# A nanobody on the helices and loop of a DUF6966 domain

The nanobody covered a surface made of two helical tryptophans, several charged side chains and an adjoining glycine-containing loop. That surface belonged to a DUF6966 domain-containing protein from Micromonospora.

Target sequence: MADAADPLFDHRLRELASALEELAHLLLNNGAQDWSTWVERILSDLKRYDAGTLDRLLGAYRGMGSFNDLVVGSWSPGPTPTGVREANDRLAALRERCYTLASYLRGELRRP

Starting nanobody: EVQLVESGGGLVQAGGSLRLSCVASGIDIDDKIVAWYRQPPGNERDWVATILGGSTIRADSVKGRFTVSRDNAKNTLYLQMNSLEPEDTATYYCWDYDRAIWGQGTLVTVSS

In silico complex, binder last:
Amino acid sequence: MADAADPLFDHRLRELASALEELAHLLLNNGAQDWSTWVERILSDLKRYDAGTLDRLLGAYRGMGSFNDLVVGSWSPGPTPTGVREANDRLAALRERCYTLASYLRGELRRP
Amino acid sequence: EVQLVESGGGLVQAGGSLRLSCVASGIDIDDKIVAWYRQPPGNERDWVATILGGSTIRADSVKGRFTVSRDNAKNTLYLQMNSLEPEDTATYYCWDYDRAIWGQGTLVTVSS
Repeated sequence: MADAADPLFDHRLRELASALEELAHLLLNNGAQDWSTWVERILSDLKRYDAGTLDRLLGAYRGMGSFNDLVVGSWSPGPTPTGVREANDRLAALRERCYTLASYLRGELRRP
Repeated sequence: EVQLVESGGGLVQAGGSLRLSCVASGIDIDDKIVAWYRQPPGNERDWVATILGGSTIRADSVKGRFTVSRDNAKNTLYLQMNSLEPEDTATYYCWDYDRAIWGQGTLVTVSS
């Protein structure tokens, strides 16, 4: 079994947990409560080292219509309010960071 | 083993309505990101709609006409299709992002 005691692995795992916490907070504060709850569930499972958590998270980035396409606060015609644009910019950044970290960690767990 | 089984397809006249079902087994779809896709004859699969909890994201081509819902007690995902058009003719599939699993599909034919 790959040993999760590797200091770099643990560091990256804590970075992912921190990014997920920020992501859940952003989603909740911007009205995406179901998605925030989903992220909190992922975070909880990650902290318990639940098998398959990284696959579940990364699965949300697959294809069109996934988590990767989520936007907050802009379902009406007209100009997007400034706070909504900033929230969606941060959402995109956090989503990308979570993807990168999760991909790295899953790759480390699948090493022979 | 995880399975998704679609049903409810058939022949319907333009302007009509149809409700598709996707019954899941081997997983609990509560808290899962699940979607409907469709494959028109001779074409690639196109995303239709995604649901997580009470939140949905739909392709622009079906906005206002299709609604996705779920019944957690029956472990079933639904696609309510209204105002059907001949271009909606396709085999409809449900998809679980977490397990990367497709159902077998159910054929919908919309006649003019």

All structures were generated by a model, and effects on binding were predicted from them rather than measured. Numbering ran sequentially along each chain, without an antibody scheme.

On the target, helices supplied W35, W38 and A60, along with the charged D34, R41, R56 and D69, while the loop contributed R62 through S66. Each candidate carried one or two replacements in the template, meaning the best nanobody up to that point.

## The tryptophan patch

The first candidate combined L52W and I57L in CDR2. Binder L52 had rested against target D34, W35 and W38, while I57 had only grazed target G65 and S66. In this variant, predicted recognition of the target was far poorer. The model could not place the nanobody reliably. A bulky indole may have crowded the target's tryptophans, but the two replacements could not be judged separately.

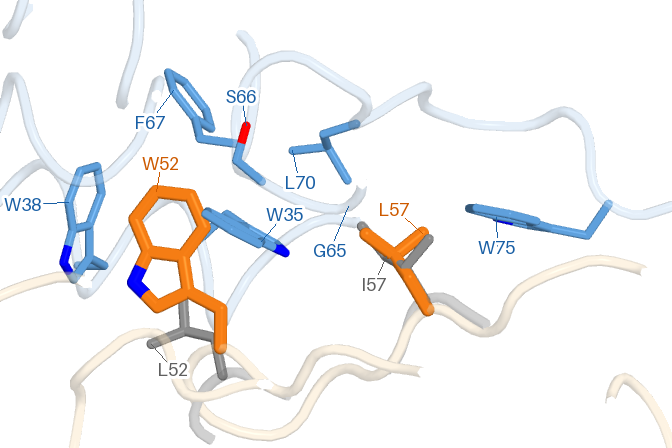
L52W and I57L laid onto the template's pose near target W35, W38, G65 and S66, with old side chains gray, new ones orange and target residues blue. Dashes in these pictures mark polar contacts in a single prediction; a bond that most other predictions lack is treated as absent in the text.

I33L altered a CDR1 residue that had nestled against target W35, W38 and A60. Carrying I33L, the binder was predicted to bind worse than the template. No dependable bound arrangement emerged. Leucine matches isoleucine in size but branches farther from the backbone, so shape probably mattered here as well as hydrophobicity.

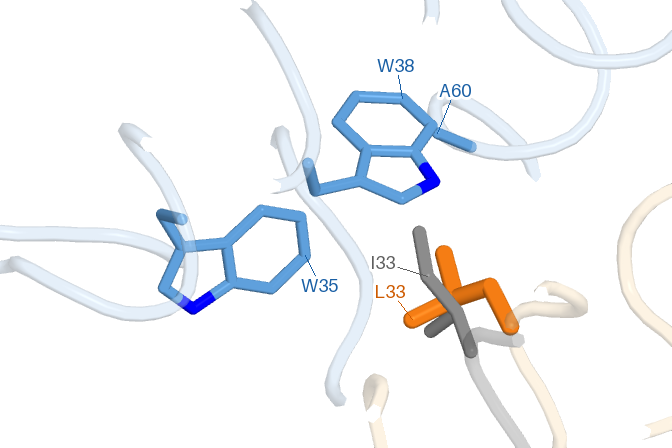
I33L beside target W35, W38 and A60.

## CDR2 at target D34, CDR3 at target R56

G54R and D98E were built into the template together. Binder G54 had hydrogen-bonded through its backbone to target D34, and binder D98 had leaned on target R56. The variant was by far the stronger predicted binder, and it became the template.

R54 kept the backbone bond. E98 stayed against target R56 and also reached target W38, touching it and forming a hydrogen bond. Elsewhere, binder I57 settled onto target G65, and binder R99 came near the similarly charged target R56. Glutamate's extra methylene offered a plausible explanation, although this pair alone could not assign the credit.

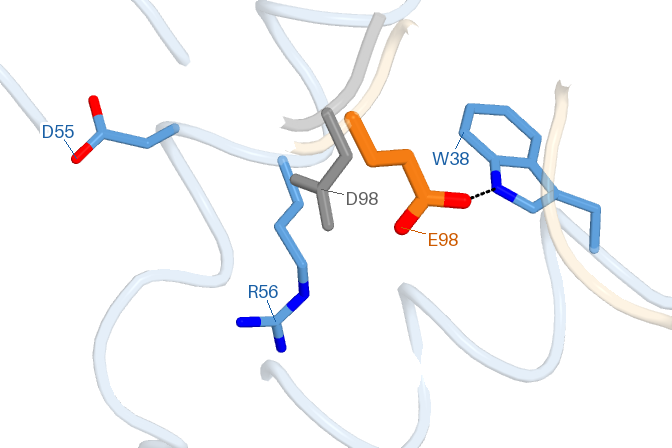
D98E with target W38, D55 and R56.

The next candidate paired L52V with E98D. Binder L52 had contacted target D34 and both tryptophans, and E98 had spanned target W38 and R56. The bottom line was much poorer predicted binding. The complex was too uncertain for its contacts to be read. Both replacements shortened side chains that had met target W38, so either or both could have loosened the fit.

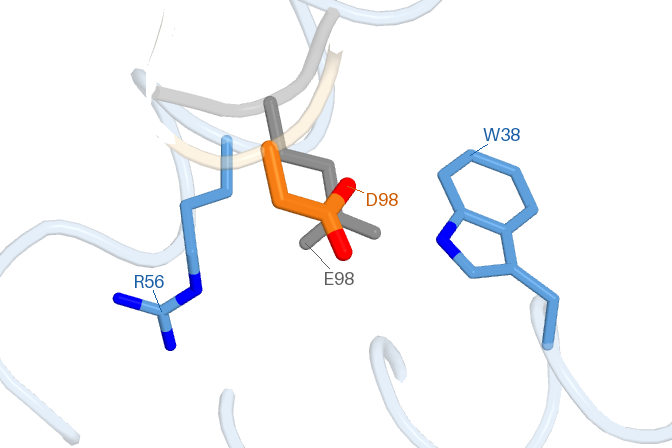
E98D laid onto the template's pose, near target W38 and R56.

E98D was also combined with R54K. Binder R54 had made its backbone bond to target D34, while E98 had engaged target W38 and R56. Modelled recognition of the target was far poorer in this variant. K54 preserved the backbone bond, whereas D98 touched only target R56. Binder I57 also left target G65, and binder R99 drew away from target R56. Losing target W38 seemed the likelier cause, though two residues had changed.

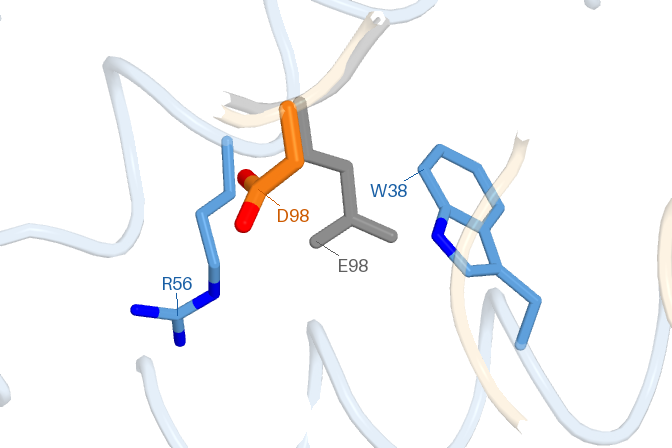
E98D next to target W38 and R56.

E98Y put an aromatic ring in place of the glutamate lying against target W38 and R56. With tyrosine there, the binder was expected to bind far worse than the template. Y98 met target D55 and R56 and made a backbone hydrogen bond to target R62, but it missed W38. Contacts of binder L52 with target D34 and binder I57 with target G65 also lapsed. Greater size was apparently no substitute for a flexible, well-placed carboxylate.

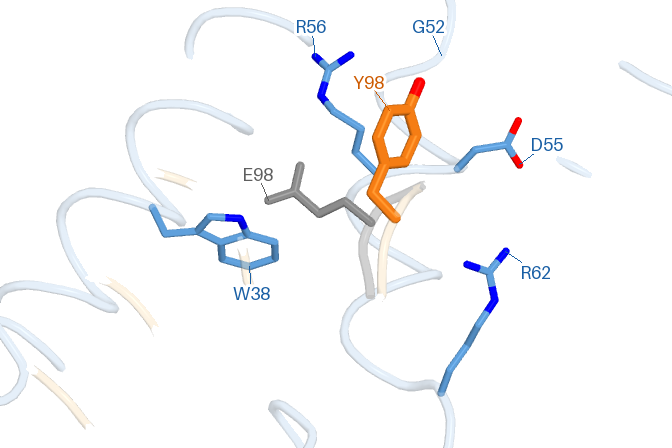
E98Y among target W38, D55, R56 and R62.

## The target loop and its neighboring helices

The I57M variant changed a CDR2 residue that had lain against target G65. It was computed to be the stronger binder, and M57 was carried forward in the template. Methionine retained target G65 and extended to target D69. Binder S55 traded its hydrogen bonds with target D34 for one with target W35, and binder R99 no longer sat close to target R56. The longer, unbranched chain probably followed the surface better, though these nearby shifts may have contributed.

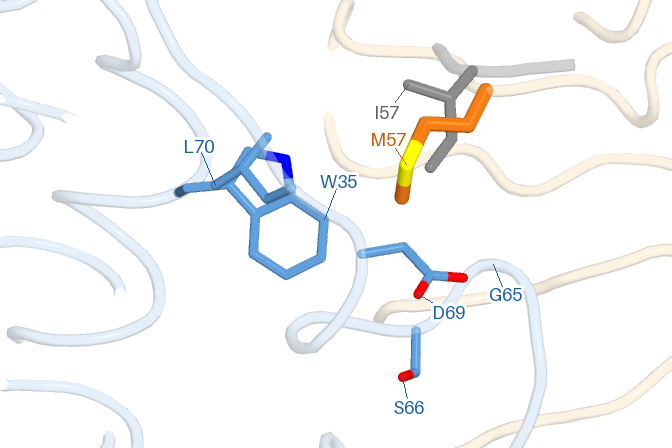
I57M with target W35, G65, S66 and D69.

D31E and I33G came together in CDR1. Binder D31 had formed a salt bridge with target R41, and I33 had covered target W35, W38 and A60. The net result was a large loss of predicted binding. The model found no convincing placement. Glycine would have stripped nonpolar surface from beside the tryptophans and made the loop more flexible, but an effect of the longer acid could not be excluded.

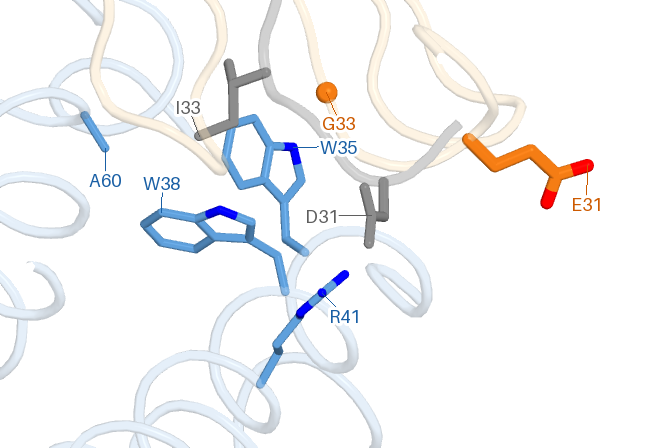
I33G and D31E facing target W35, W38, R41 and A60.

Y97F removed a hydroxyl from CDR3. The tyrosine had lain along target R62 and S66 and hydrogen-bonded to the backbone of target M64. In the Y97F variant, predicted recognition was essentially intact, and the template kept Y97. F97 lacked the hydrogen bond but contacted target R62, G65 and S66. Packing loosened between binder T50 and target G65, and between binder E98 and target W38. The ring thus seemed to supply most of this position's value.

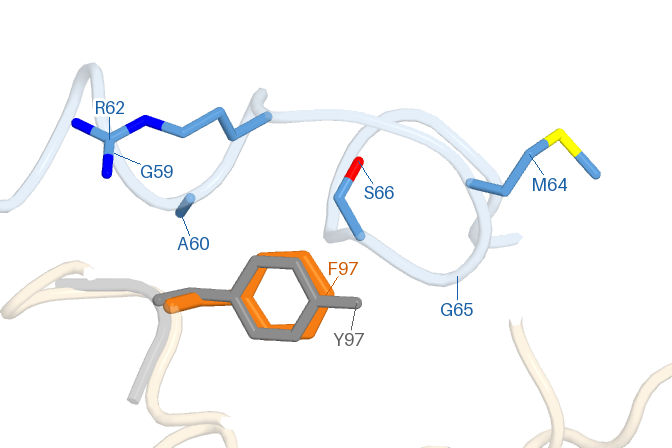
Y97F against target R62, M64, G65 and S66.

L52V, now alone, shortened the leucine adjoining target D34, W35 and W38. Carrying it, the binder was predicted to bind far worse than the template. V52 still touched target D34 and W35 but fell short of W38, and binder E98 also lost its packing against that ring. Binder S55 switched back to target D34, while binder M57 gained contact with target W35. Leucine's reach to target W38 was probably what valine could not replace.

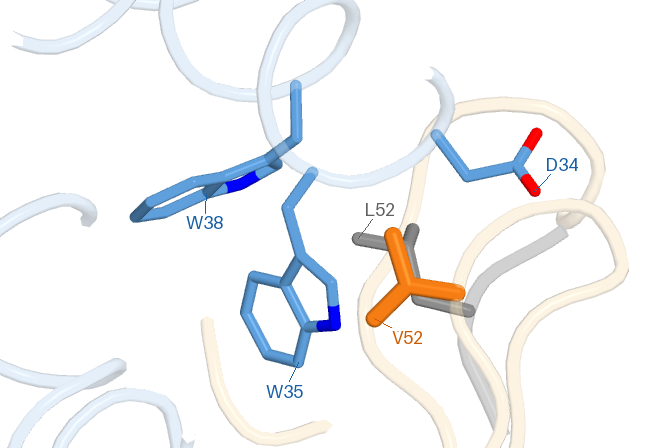
L52V beside target D34, W35 and W38.

Another candidate was built with I33F and L52M. Both original residues had touched the target's tryptophans, with I33 also meeting target A60 and L52 target D34. It was much the weaker binder in the prediction. Yet F33 and M52 kept the same partners, and only the bond from binder S55 to target W35 disappeared. The contacts did not explain so large a drop; a poorer fit of either side chain was one possibility.

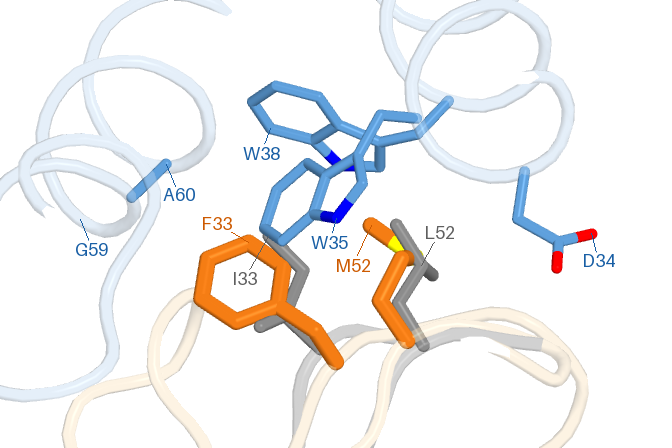
I33F and L52M with target D34, W35, W38 and A60.

## The charged rim and the aromatic center

R54K, on its own, exchanged the basic residue whose backbone had bonded to target D34. On balance, predicted binding was about unchanged, and R54 stayed in the template. K54 made the same bond. Binder S55 added a backbone bond to target D34, binder W95 met target R62, and binder R99 approached the like charge of target R56. A contact made through the main chain plausibly left room for either side chain.

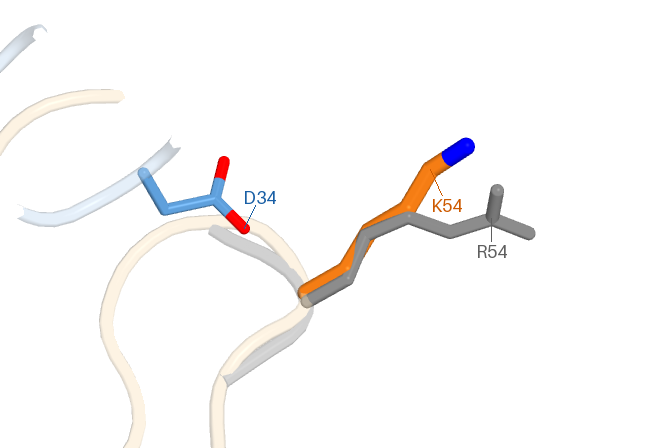
R54K near target D34.

D31Y replaced the aspartate that had rested against target R41 in a salt bridge. In this variant, computed recognition of the target was poorer. Y31 still touched the arginine and made a backbone hydrogen bond to it. Binder S55 moved from target W35 to D34, binder M57 met target W35, and binder E98 lost its packing with target W38. Removing a negative charge near target R41 was a reasonable explanation, though these shifts complicated it.

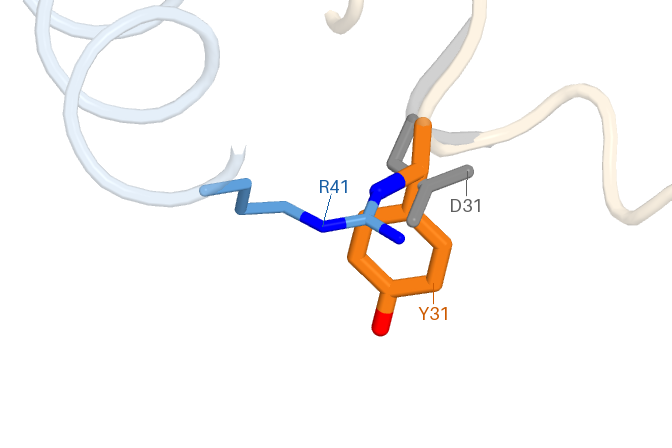
D31Y beside target R41.

L52Y and Y97R changed two regions at once. Binder L52 had adjoined target D34 and the tryptophans, while Y97 had engaged target R62, M64 and S66. With both replacements, the binder was expected to bind far worse than the template. Its position on the target could not be established. Tyrosine may have been too bulky at position 52, or the new arginine may have been repelled by target R62.

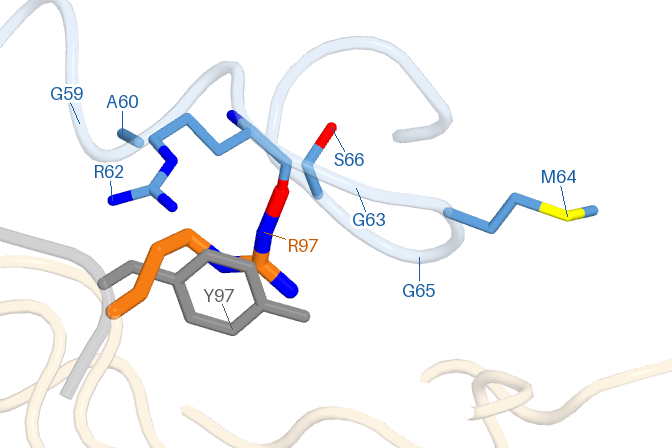
Y97R by the target loop from R62 to S66.

The single E98D variant was then built from the template, in which E98 had hydrogen-bonded to target W38, formed a salt bridge with target R56 and lain against both. It was by a wide margin the weaker predicted binder. D98 merely brushed target R56 and R62, and binder S55 lost its bond to target W35. Because the charge was unchanged, this comparison pointed to length: the carboxylate apparently needed glutamate's reach to engage both partners.

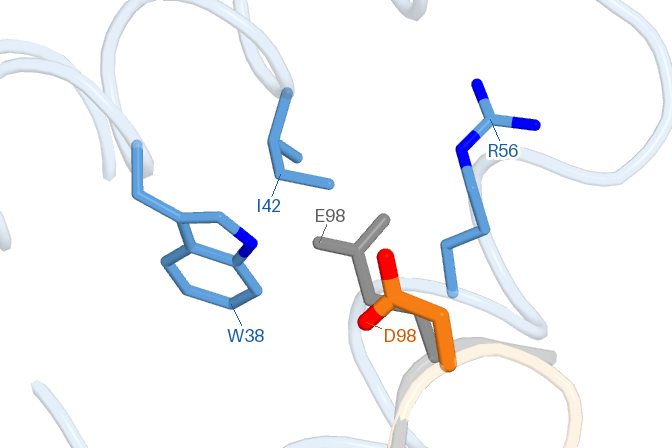
E98D with target W38, I42 and R56.

L52G removed the side chain that had contacted target D34, W35 and W38. The upshot was far poorer predicted binding. No trustworthy complex was obtained. As with valine, the likely cost was lost hydrophobic cover over the tryptophans, perhaps compounded here by a more flexible CDR2.

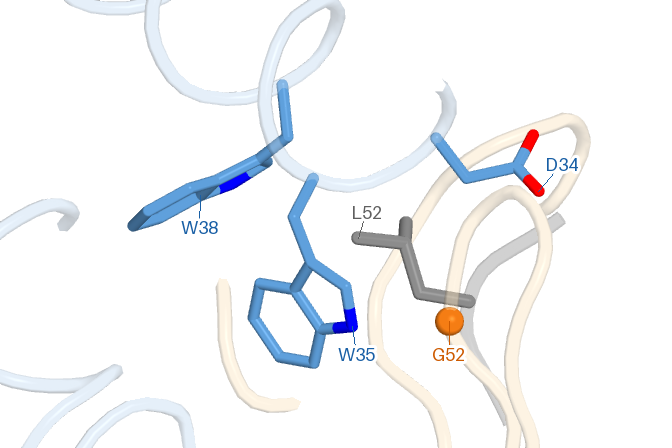
L52G laid onto the template's pose, by target D34, W35 and W38.

K32D reversed the charge of a CDR1 residue that had made no persistent contact with the target. In the K32D variant, predicted recognition was better, and it became the template. D32 had no persistent partner either, so direct contacts did not explain the gain. Longer-range attraction to the target's arginines, or a change in the preferred shape of CDR1, might have been responsible.

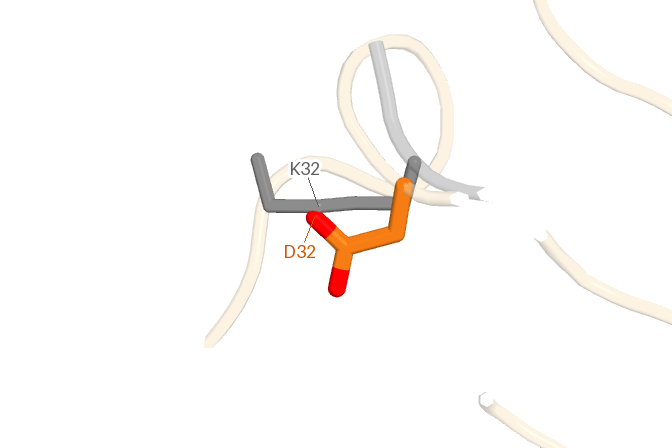
K32D, with no target residue close enough to be drawn.

## The whole interface

The best design overall carried K32D, G54R, I57M and D98E, and it was predicted to bind far better than the starting nanobody, with a confidently modelled interface.

Final nanobody: EVQLVESGGGLVQAGGSLRLSCVASGIDIDDDIVAWYRQPPGNERDWVATILGRSTMRADSVKGRFTVSRDNAKNTLYLQMNSLEPEDTATYYCWDYERAIWGQGTLVTVSS

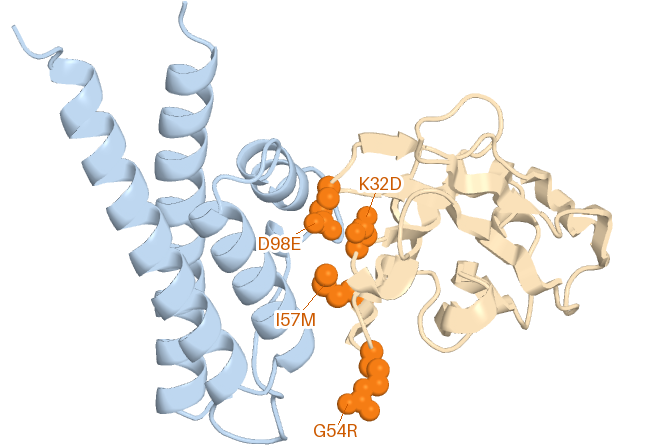
The final complex, with the target pale blue, the binder pale orange and the side chains changed by K32D, G54R, I57M and D98E as orange spheres.

The predictions favored closely fitted aliphatic side chains over target W35 and W38: isoleucine at binder position 33 and leucine at 52. They also favored glutamate at 98, long enough to join target W38 and R56. Along the target loop, they preferred methionine to isoleucine at 57 and accepted either tyrosine or phenylalanine at 97. Binder Y37, W47 and T50 held target M64 and G65 in the model, but were never varied.

At the rim, binder position 54 bonded through its backbone and accepted arginine or lysine. Aspartate was favored at both 31 and 32, although in the final model D31 met target R41 through packing and a backbone hydrogen bond, without the earlier salt bridge.

The changes to avoid, by these predictions, were shortening L52, moving the branch of I33, putting aspartate or tyrosine at 98, and exchanging D31 for tyrosine. Aromatic residues at 33 or 52 also fared badly, though they appeared only in paired replacements. Around target W38, even a single methylene separated a favored side chain from a strongly disfavored one.